# Designing a minibinder against LptC

The target is the LPS export ABC transporter periplasmic protein LptC from Flammeovirga.

Target sequence: MKLFVQITIIYFTLNSLFSCAQLDKIQDTEEVYNFDLTSVVDSAVKDLSKRAPSVEKKVFYDGVENTVASSEINWEEELEVFEDADINKPILKNSYEKSTLNKSDGSTLTRFEASGPRELVRWVEVEKNSDGELLKIAFKMLTDNSLYATEKEGQLVFSEGQKLKSYAIQGIQTIVFLGDKHYTVEGNLVY

Starting binder sequence: MSDKQKKKLAAYIKNFPEEEPPPEEVVEDVLEIIGEDDDGPVDEDDLLSLIEEAYKFRRLLSSN

Co-folded model of the target and the binder:
Amino acid sequence: MKLFVQITIIYFTLNSLFSCAQLDKIQDTEEVYNFDLTSVVDSAVKDLSKRAPSVEKKVFYDGVENTVASSEINWEEELEVFEDADINKPILKNSYEKSTLNKSDGSTLTRFEASGPRELVRWVEVEKNSDGELLKIAFKMLTDNSLYATEKEGQLVFSEGQKLKSYAIQGIQTIVFLGDKHYTVEGNLVY
Amino acid sequence: MSDKQKKKLAAYIKNFPEEEPPPEEVVEDVLEIIGEDDDGPVDEDDLLSLIEEAYKFRRLLSSN
């Protein structure tokens, strides 16, 4: 009887220690993910909201093209679509393959490409100059579910001091019984 | 979804409300409008995703 109780206590204690140690170790080791697109967009939104530049926005949808100039843009809403392309999430840590091309002028092109078919963001490309400043971010996203499908390609282009120069999205939206809709949105900033 | 339900959904999306109520409320309204049939329930997560996409898309295309 005494030996049974001792073995049971040791077994229970040992299992508890393994669970705690393993959980803590996993949480402590997940610090590096992928390119942090959300931080870039959040910084751009803050800078644009402060500077309040004009934008020339060109929209193509359903065979119609419109151009509008405005200085009263809600930049958080305008750039929301670019945050959807963020891949810097713990669950995506092993979902992307990174490669870097070093160009002869000292600039770099880094590509993050989805390793499998399930990730909505198919790829992200980040171009930096020789000083490590952002020049361009581009991406492709796919969604396909029981009700609709989308294909989106987008880009953000920066000038010196990481000021947003232009943004663009193009894509196809397919909703059941509504057919395919092709669209393009281009914004060019004027400081 | 049946063809009847798909047509009702398409009609709703085509006349999508100007105001943007919470997507969860829109899902409930759409489920009532399209009704039930023998093909099983509509995927509510896919419907929520569609409503959110429609809001983002309209904002993206806006001239304002």

Every structure and binding outcome described here comes from computational prediction, not from measurement.

## The binder's helices and tail

Problem 1. The starting design is the first reference. What does L50Y, in binder helix 3, do to it?

Solution. It is predicted to impair binding severely. L50 nestles against target L147, Y148 and I175, whereas the tyrosine variant cannot be placed reliably on the target. This hydrophobic patch probably lacks room for a larger ring with a polar tip. L50 stays.

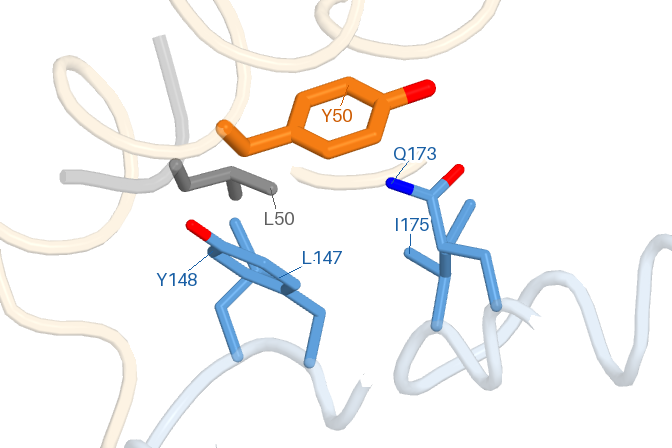
L50Y, with the old side chain in gray, the new one in orange, and target L147, Y148, Q173 and I175 in blue. Each close-up shows one of several predicted models, with close polar atoms joined by dashes; the description keeps to bonds found in a majority of the models.

Problem 2. How does S63I, in the binder's C-terminal tail, compare with the reference?

Solution. Predicted binding is essentially unchanged. Serine only grazes target V68, while isoleucine rests against it. The added hydrophobic contact is apparently too little to matter, and the mutation is not kept.

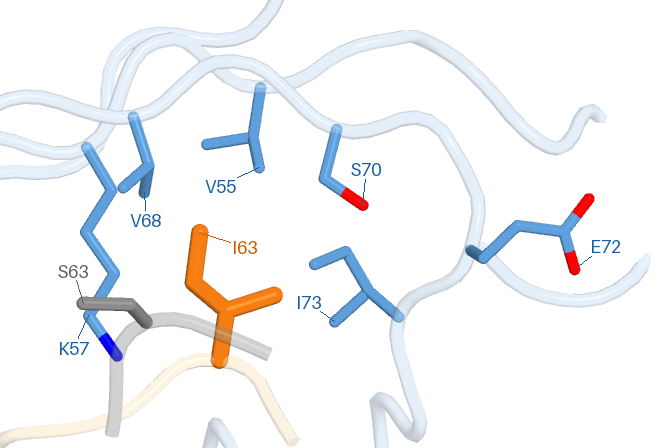
S63I beside target residues including K57 and V68.

Problem 3. What follows from L9H in binder helix 1?

Solution. The mutation is predicted to destabilize the complex greatly. L9 leans on target L147, but histidine finds no lasting partner. Binder I34 now meets L147, while binder D3, K6 and K7 lose touch with target F177. A polar ring here seems to disturb how helix 1 sits, and the reference keeps L9.

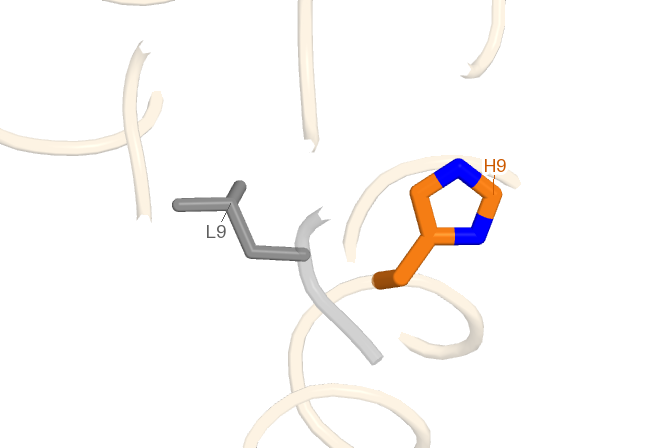
L9H, with the old binder overlaid on the new pose and no target residue near enough to draw.

Problem 4. Does K7L, also in helix 1, make a difference?

Solution. It leaves predicted binding about level. Both lysine and leucine lie against target F177, suggesting that the hydrocarbon stretch of lysine already offers the ring as much as leucine can. K7 is retained.

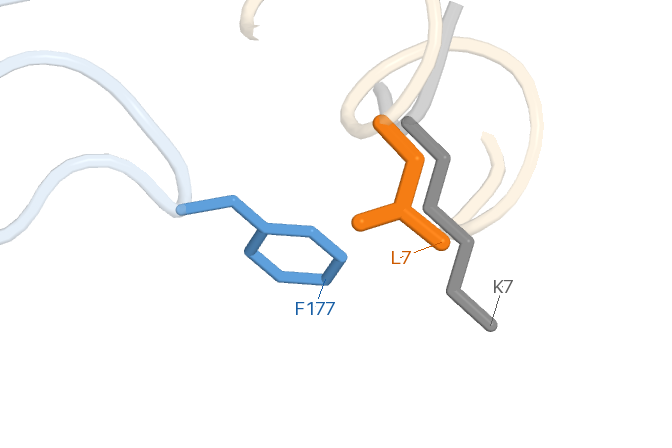
K7L next to target F177.

Problem 5. This round combines A10E in helix 1 with E53Q/F57Q/L60M in helix 3. How does the binder fare?

Solution. The set is predicted to diminish binding sharply, and it is dropped. In the reference, A10 touches target L178, and E53 forms a salt bridge with target K152. Binder F57 lies against target Y61, Q173 and Y183, and binder L60 against target I169 and V185. The variant has no dependable binding geometry. Putting a charge beside a leucine, neutralizing a salt bridge and making an aromatic position polar could each hurt, but their effects cannot be separated.

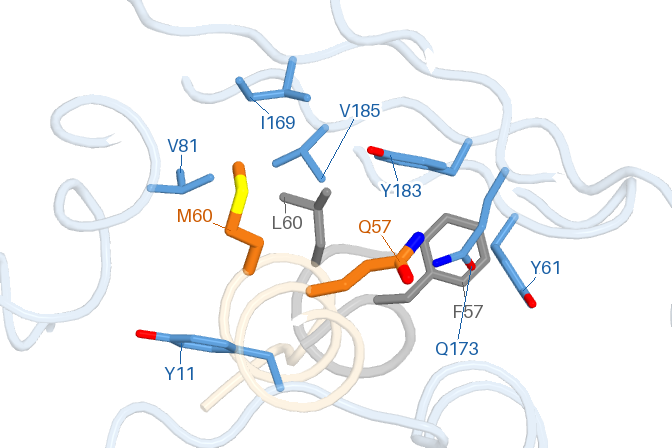
L60M and F57Q among target residues including Y61, I169, Q173, Y183 and V185.

Problem 6. What happens when the binder carries F57V alone?

Solution. Little changes in the predicted stability of the complex. Valine still reaches target Y183 but gives up Y61 and Q173, while binder L60 trades target I169 for V81. The aromatic ring thus appears dispensable when a smaller hydrophobic group replaces it. With no gain, the reference keeps F57.

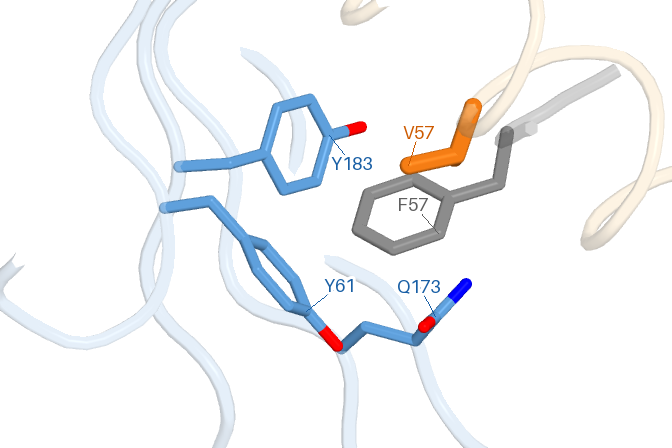
F57V with target Y61, Q173 and Y183.

## Early helix 3 and positions around the interface

Problem 7. D46N replaces an acid with its amide in binder helix 3. What is the effect?

Solution. It is predicted to impair binding heavily. D46 sits against target N145 and L147 and hydrogen-bonds to S146, including its backbone. Asparagine holds no persistent contact, and the binder shifts on the target. A plausible reading is that the amide accepts these hydrogen bonds less well and offers little hydrophobic surface in exchange. The mutation is discarded.

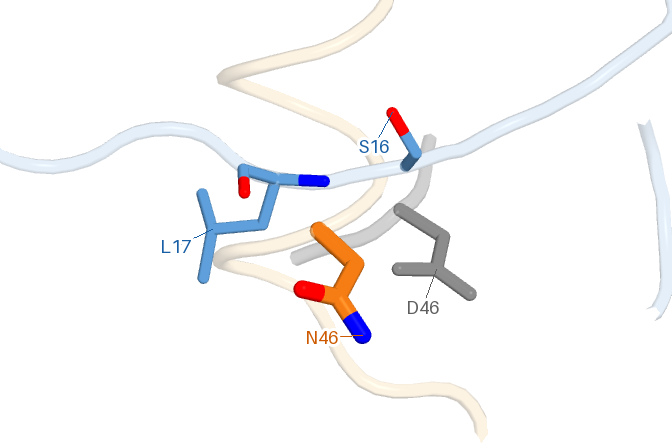
D46N, with the old binder overlaid on the new pose, near target S16 and L17.

Problem 8. S49T adds a methyl group one turn further along the helix. How does the complex respond?

Solution. The mutation is predicted to destabilize it. S49 hydrogen-bonds to target Y148 through both side chain and backbone. Threonine still touches the tyrosine but loses those bonds, perhaps because its branch alters the local geometry. A new contact between binder I13 and target I175 does not compensate, so S49 stays.

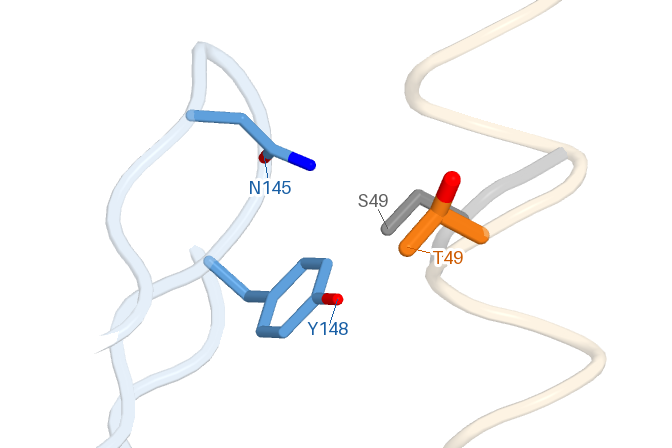
S49T beside target N145 and Y148.

Problem 9. What does K4R in binder helix 1 do?

Solution. Binding is predicted to stay much the same. Neither residue engages the target consistently, and both are positive, so the swap probably alters little at the interface. The reference is unchanged.

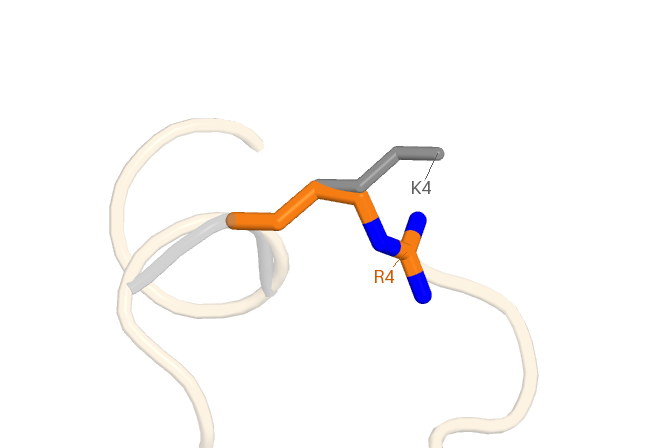
K4R, with no target residue close enough to be shown.

Problem 10. V26T/D46L/L48E/S63L alters helix 2, helix 3 and the tail of the binder. What is the result?

Solution. The combination is predicted to improve binding and becomes the reference. L46 gives up the hydrogen bonds to target S146 but keeps contact with N145 and L147, so an acid is not essential here. Where serine only brushes target V68, L63 spreads across V59, N66 and V68. Binder positions 26 and 48 have no regular target partner before or after.

Elsewhere, binder E53 gains a hydrogen bond to target Q173, binder L47 leaves target L147, and binder S49 fits less closely against target Y148. The new leucines are plausible sources of the gain because they face hydrophobic groups, but none of these mutations is tested alone.

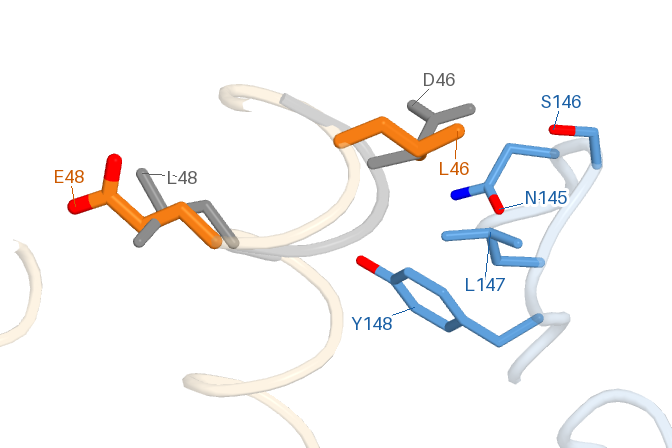
D46L and L48E with target N145, S146, L147 and Y148.

## The target's F177 loop and neighboring strands

Problem 11. How does A10T in binder helix 1 affect the new reference?

Solution. It is predicted to diminish binding. Alanine contacts target L178, and threonine keeps this contact, adds F177 and hydrogen-bonds to the backbone of V176. These local gains do not explain the result. Binder E53 does lose its hydrogen bond to target Q173, which may mean that extra bulk here nudges the rest of the interface. A10 is kept.

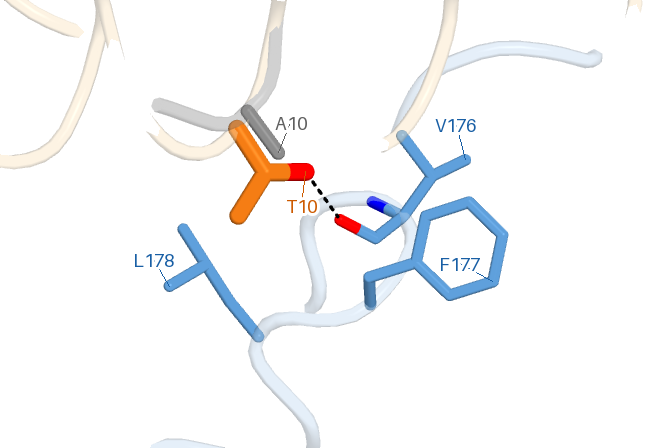
A10T beside target V176, F177 and L178.

Problem 12. What comes of K7A/K14A/E53D/F57M, spread over binder helices 1 and 3?

Solution. Together they are predicted to destabilize the complex markedly. A7 still meets target F177, but A14 only skims target L178, which K14 lies against. The shorter D53 keeps its bonds to target K152 and Q173 while losing Y148 and T150. M57 retains target Y183 and exchanges Y61 and Q173 for K152.

Binder D3 and K6 also lose target F177, although binder A10 gains it and binder I13 reaches target I175. A looser overall fit may be responsible, but no single mutation can be blamed. None is carried forward.

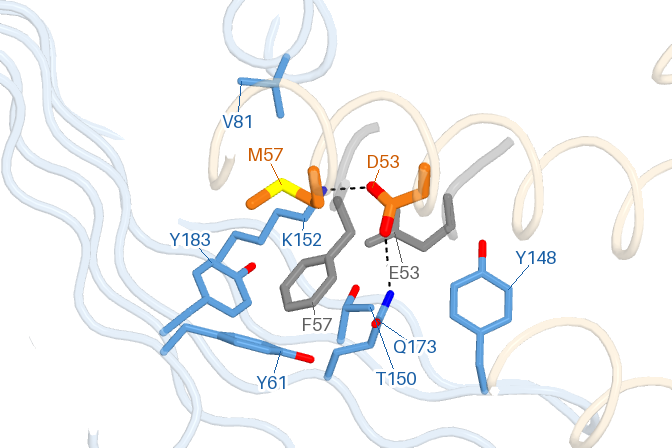
E53D and F57M with target residues including Y61, Y148, T150, K152, Q173 and Y183.

Problem 13. K7R exchanges one basic residue for another in binder helix 1. Does it matter?

Solution. It is predicted to boost binding, and R7 joins the reference. Arginine rests on target F177 just as lysine does, so the contacts alone do not account for the gain. Its flat guanidinium group may suit the aromatic ring better than the tip of lysine or leucine, through stacking or cation–π attraction.

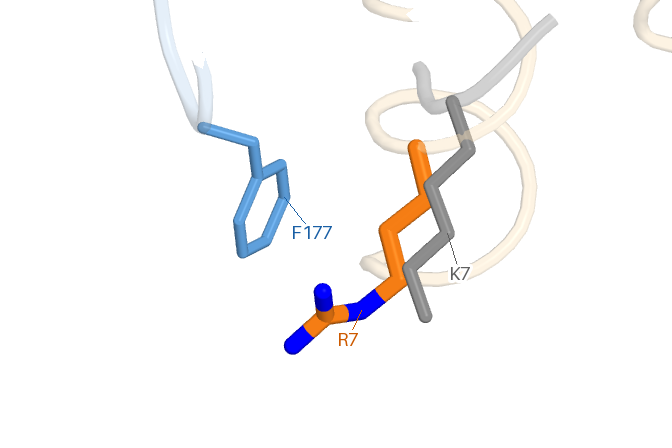
K7R alongside target F177.

Problem 14. What is the effect of A54V in binder helix 3?

Solution. No appreciable change in binding is predicted. Alanine has no regular target contact, and valine just reaches target I175. Binder I13 also gains I175, while binder K14 loses target L178. These small shifts may cancel, and A54 remains.

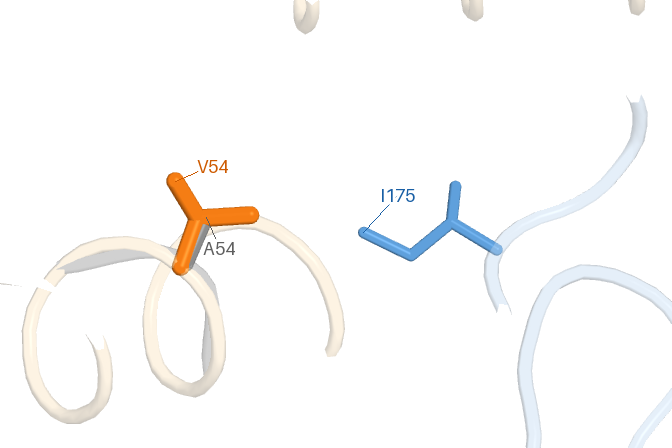
A54V near target I175.

## The binder's N-terminus and the ends of helix 3

Problem 15. M1F/L46Y/L60M/L61Q changes the binder's first residue and both ends of helix 3. How does it compare?

Solution. It is predicted to impair binding drastically and is set aside. In the reference, M1 and L46 both touch target L147. Binder L60 covers target I169, Y183 and V185, and binder L61 covers target V59, Y61 and Y183. The variant yields no trustworthy arrangement to inspect. Crowding near L147 or a polar glutamine on the hydrophobic strands could contribute, but this round cannot distinguish the causes.

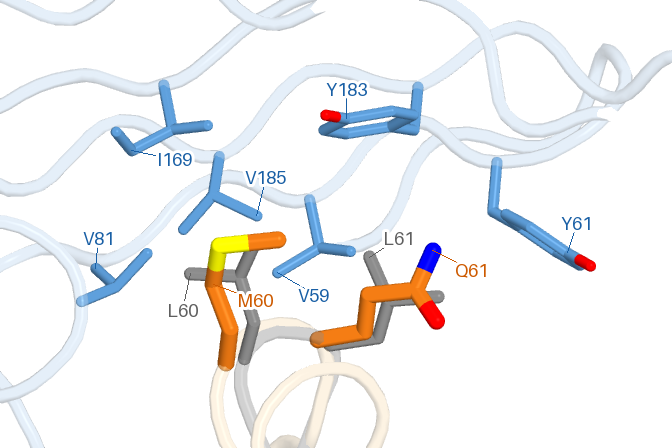
L60M and L61Q with target V59, Y61, V81, I169, Y183 and V185.

Problem 16. How does the binder fare with M1R/R7A/F57Y/L60A, spanning its N-terminus and helices 1 and 3?

Solution. These mutations are predicted to diminish binding greatly, and the reference stands. Beforehand, M1 touches target L147, R7 meets target F177, and F57 and L60 share target Y183. Afterward, the binder's placement is too uncertain to assign contacts. Trimming R7 and L60 to alanine plausibly removes useful surface, though the other mutations may share responsibility.

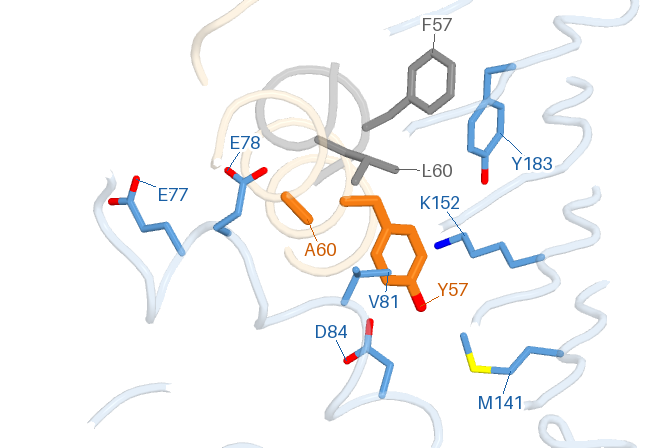
F57Y and L60A, with the variant overlaid on the earlier pose, near target residues including V81, D84, K152 and Y183.

Problem 17. D3E lengthens an acidic side chain in binder helix 1. What follows?

Solution. The mutation is predicted to destabilize the complex. Both acids lie against target F177, so the contacts leave the difference unexplained. D3 is retained.

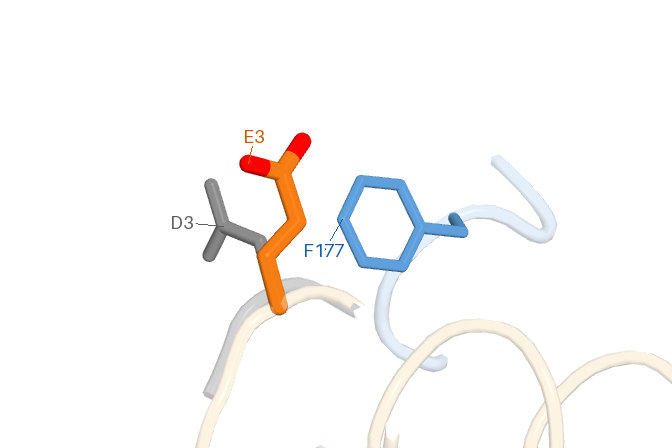
D3E next to target F177.

## The whole interface

The best design carries K7R/V26T/D46L/L48E/S63L, from rounds 10 and 13. It is predicted to bind far better than the starting design, and its interface is modelled with confidence.

Final binder sequence: MSDKQKRKLAAYIKNFPEEEPPPEETVEDVLEIIGEDDDGPVDEDLLESLIEEAYKFRRLLSLN

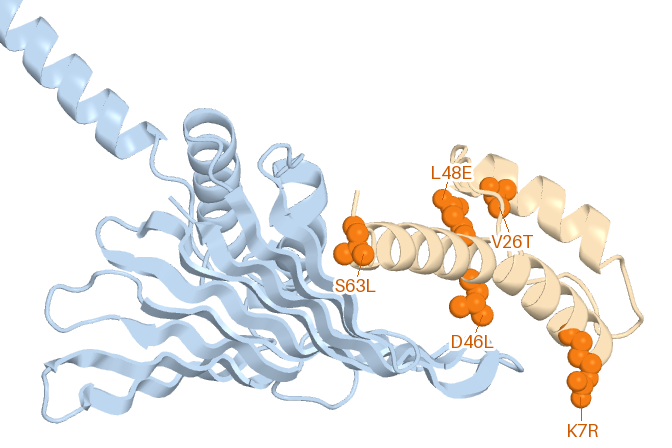
The final complex, with the target in pale blue, the binder in pale orange, and side chains that differ from the start as orange spheres.

Around target L147, Y148 and I175, the predictions favor leucines at binder positions 9 and 50, with serine at 49 to hydrogen-bond to Y148. Binder position 46 accepts aspartate or, in the best combination, leucine. At target F177 and L178, they favor arginine at binder position 7, a small alanine at 10 and aspartate over glutamate at 3.

Across the target's strands, the favored design presents hydrophobic side chains at 57, 60, 61 and 63. Valine serves about as well as phenylalanine at 57, while the leucines at the other positions are supported only by contacts and combined mutations. Binder E53, K56 and R59 supply modelled salt bridges to target K152, D84 and E80, respectively.

The predictions disfavor tyrosine at binder position 50, histidine at 9, asparagine at 46 and threonine at 10 or 49. They also argue against shortening several interface side chains, or making them polar, all at once.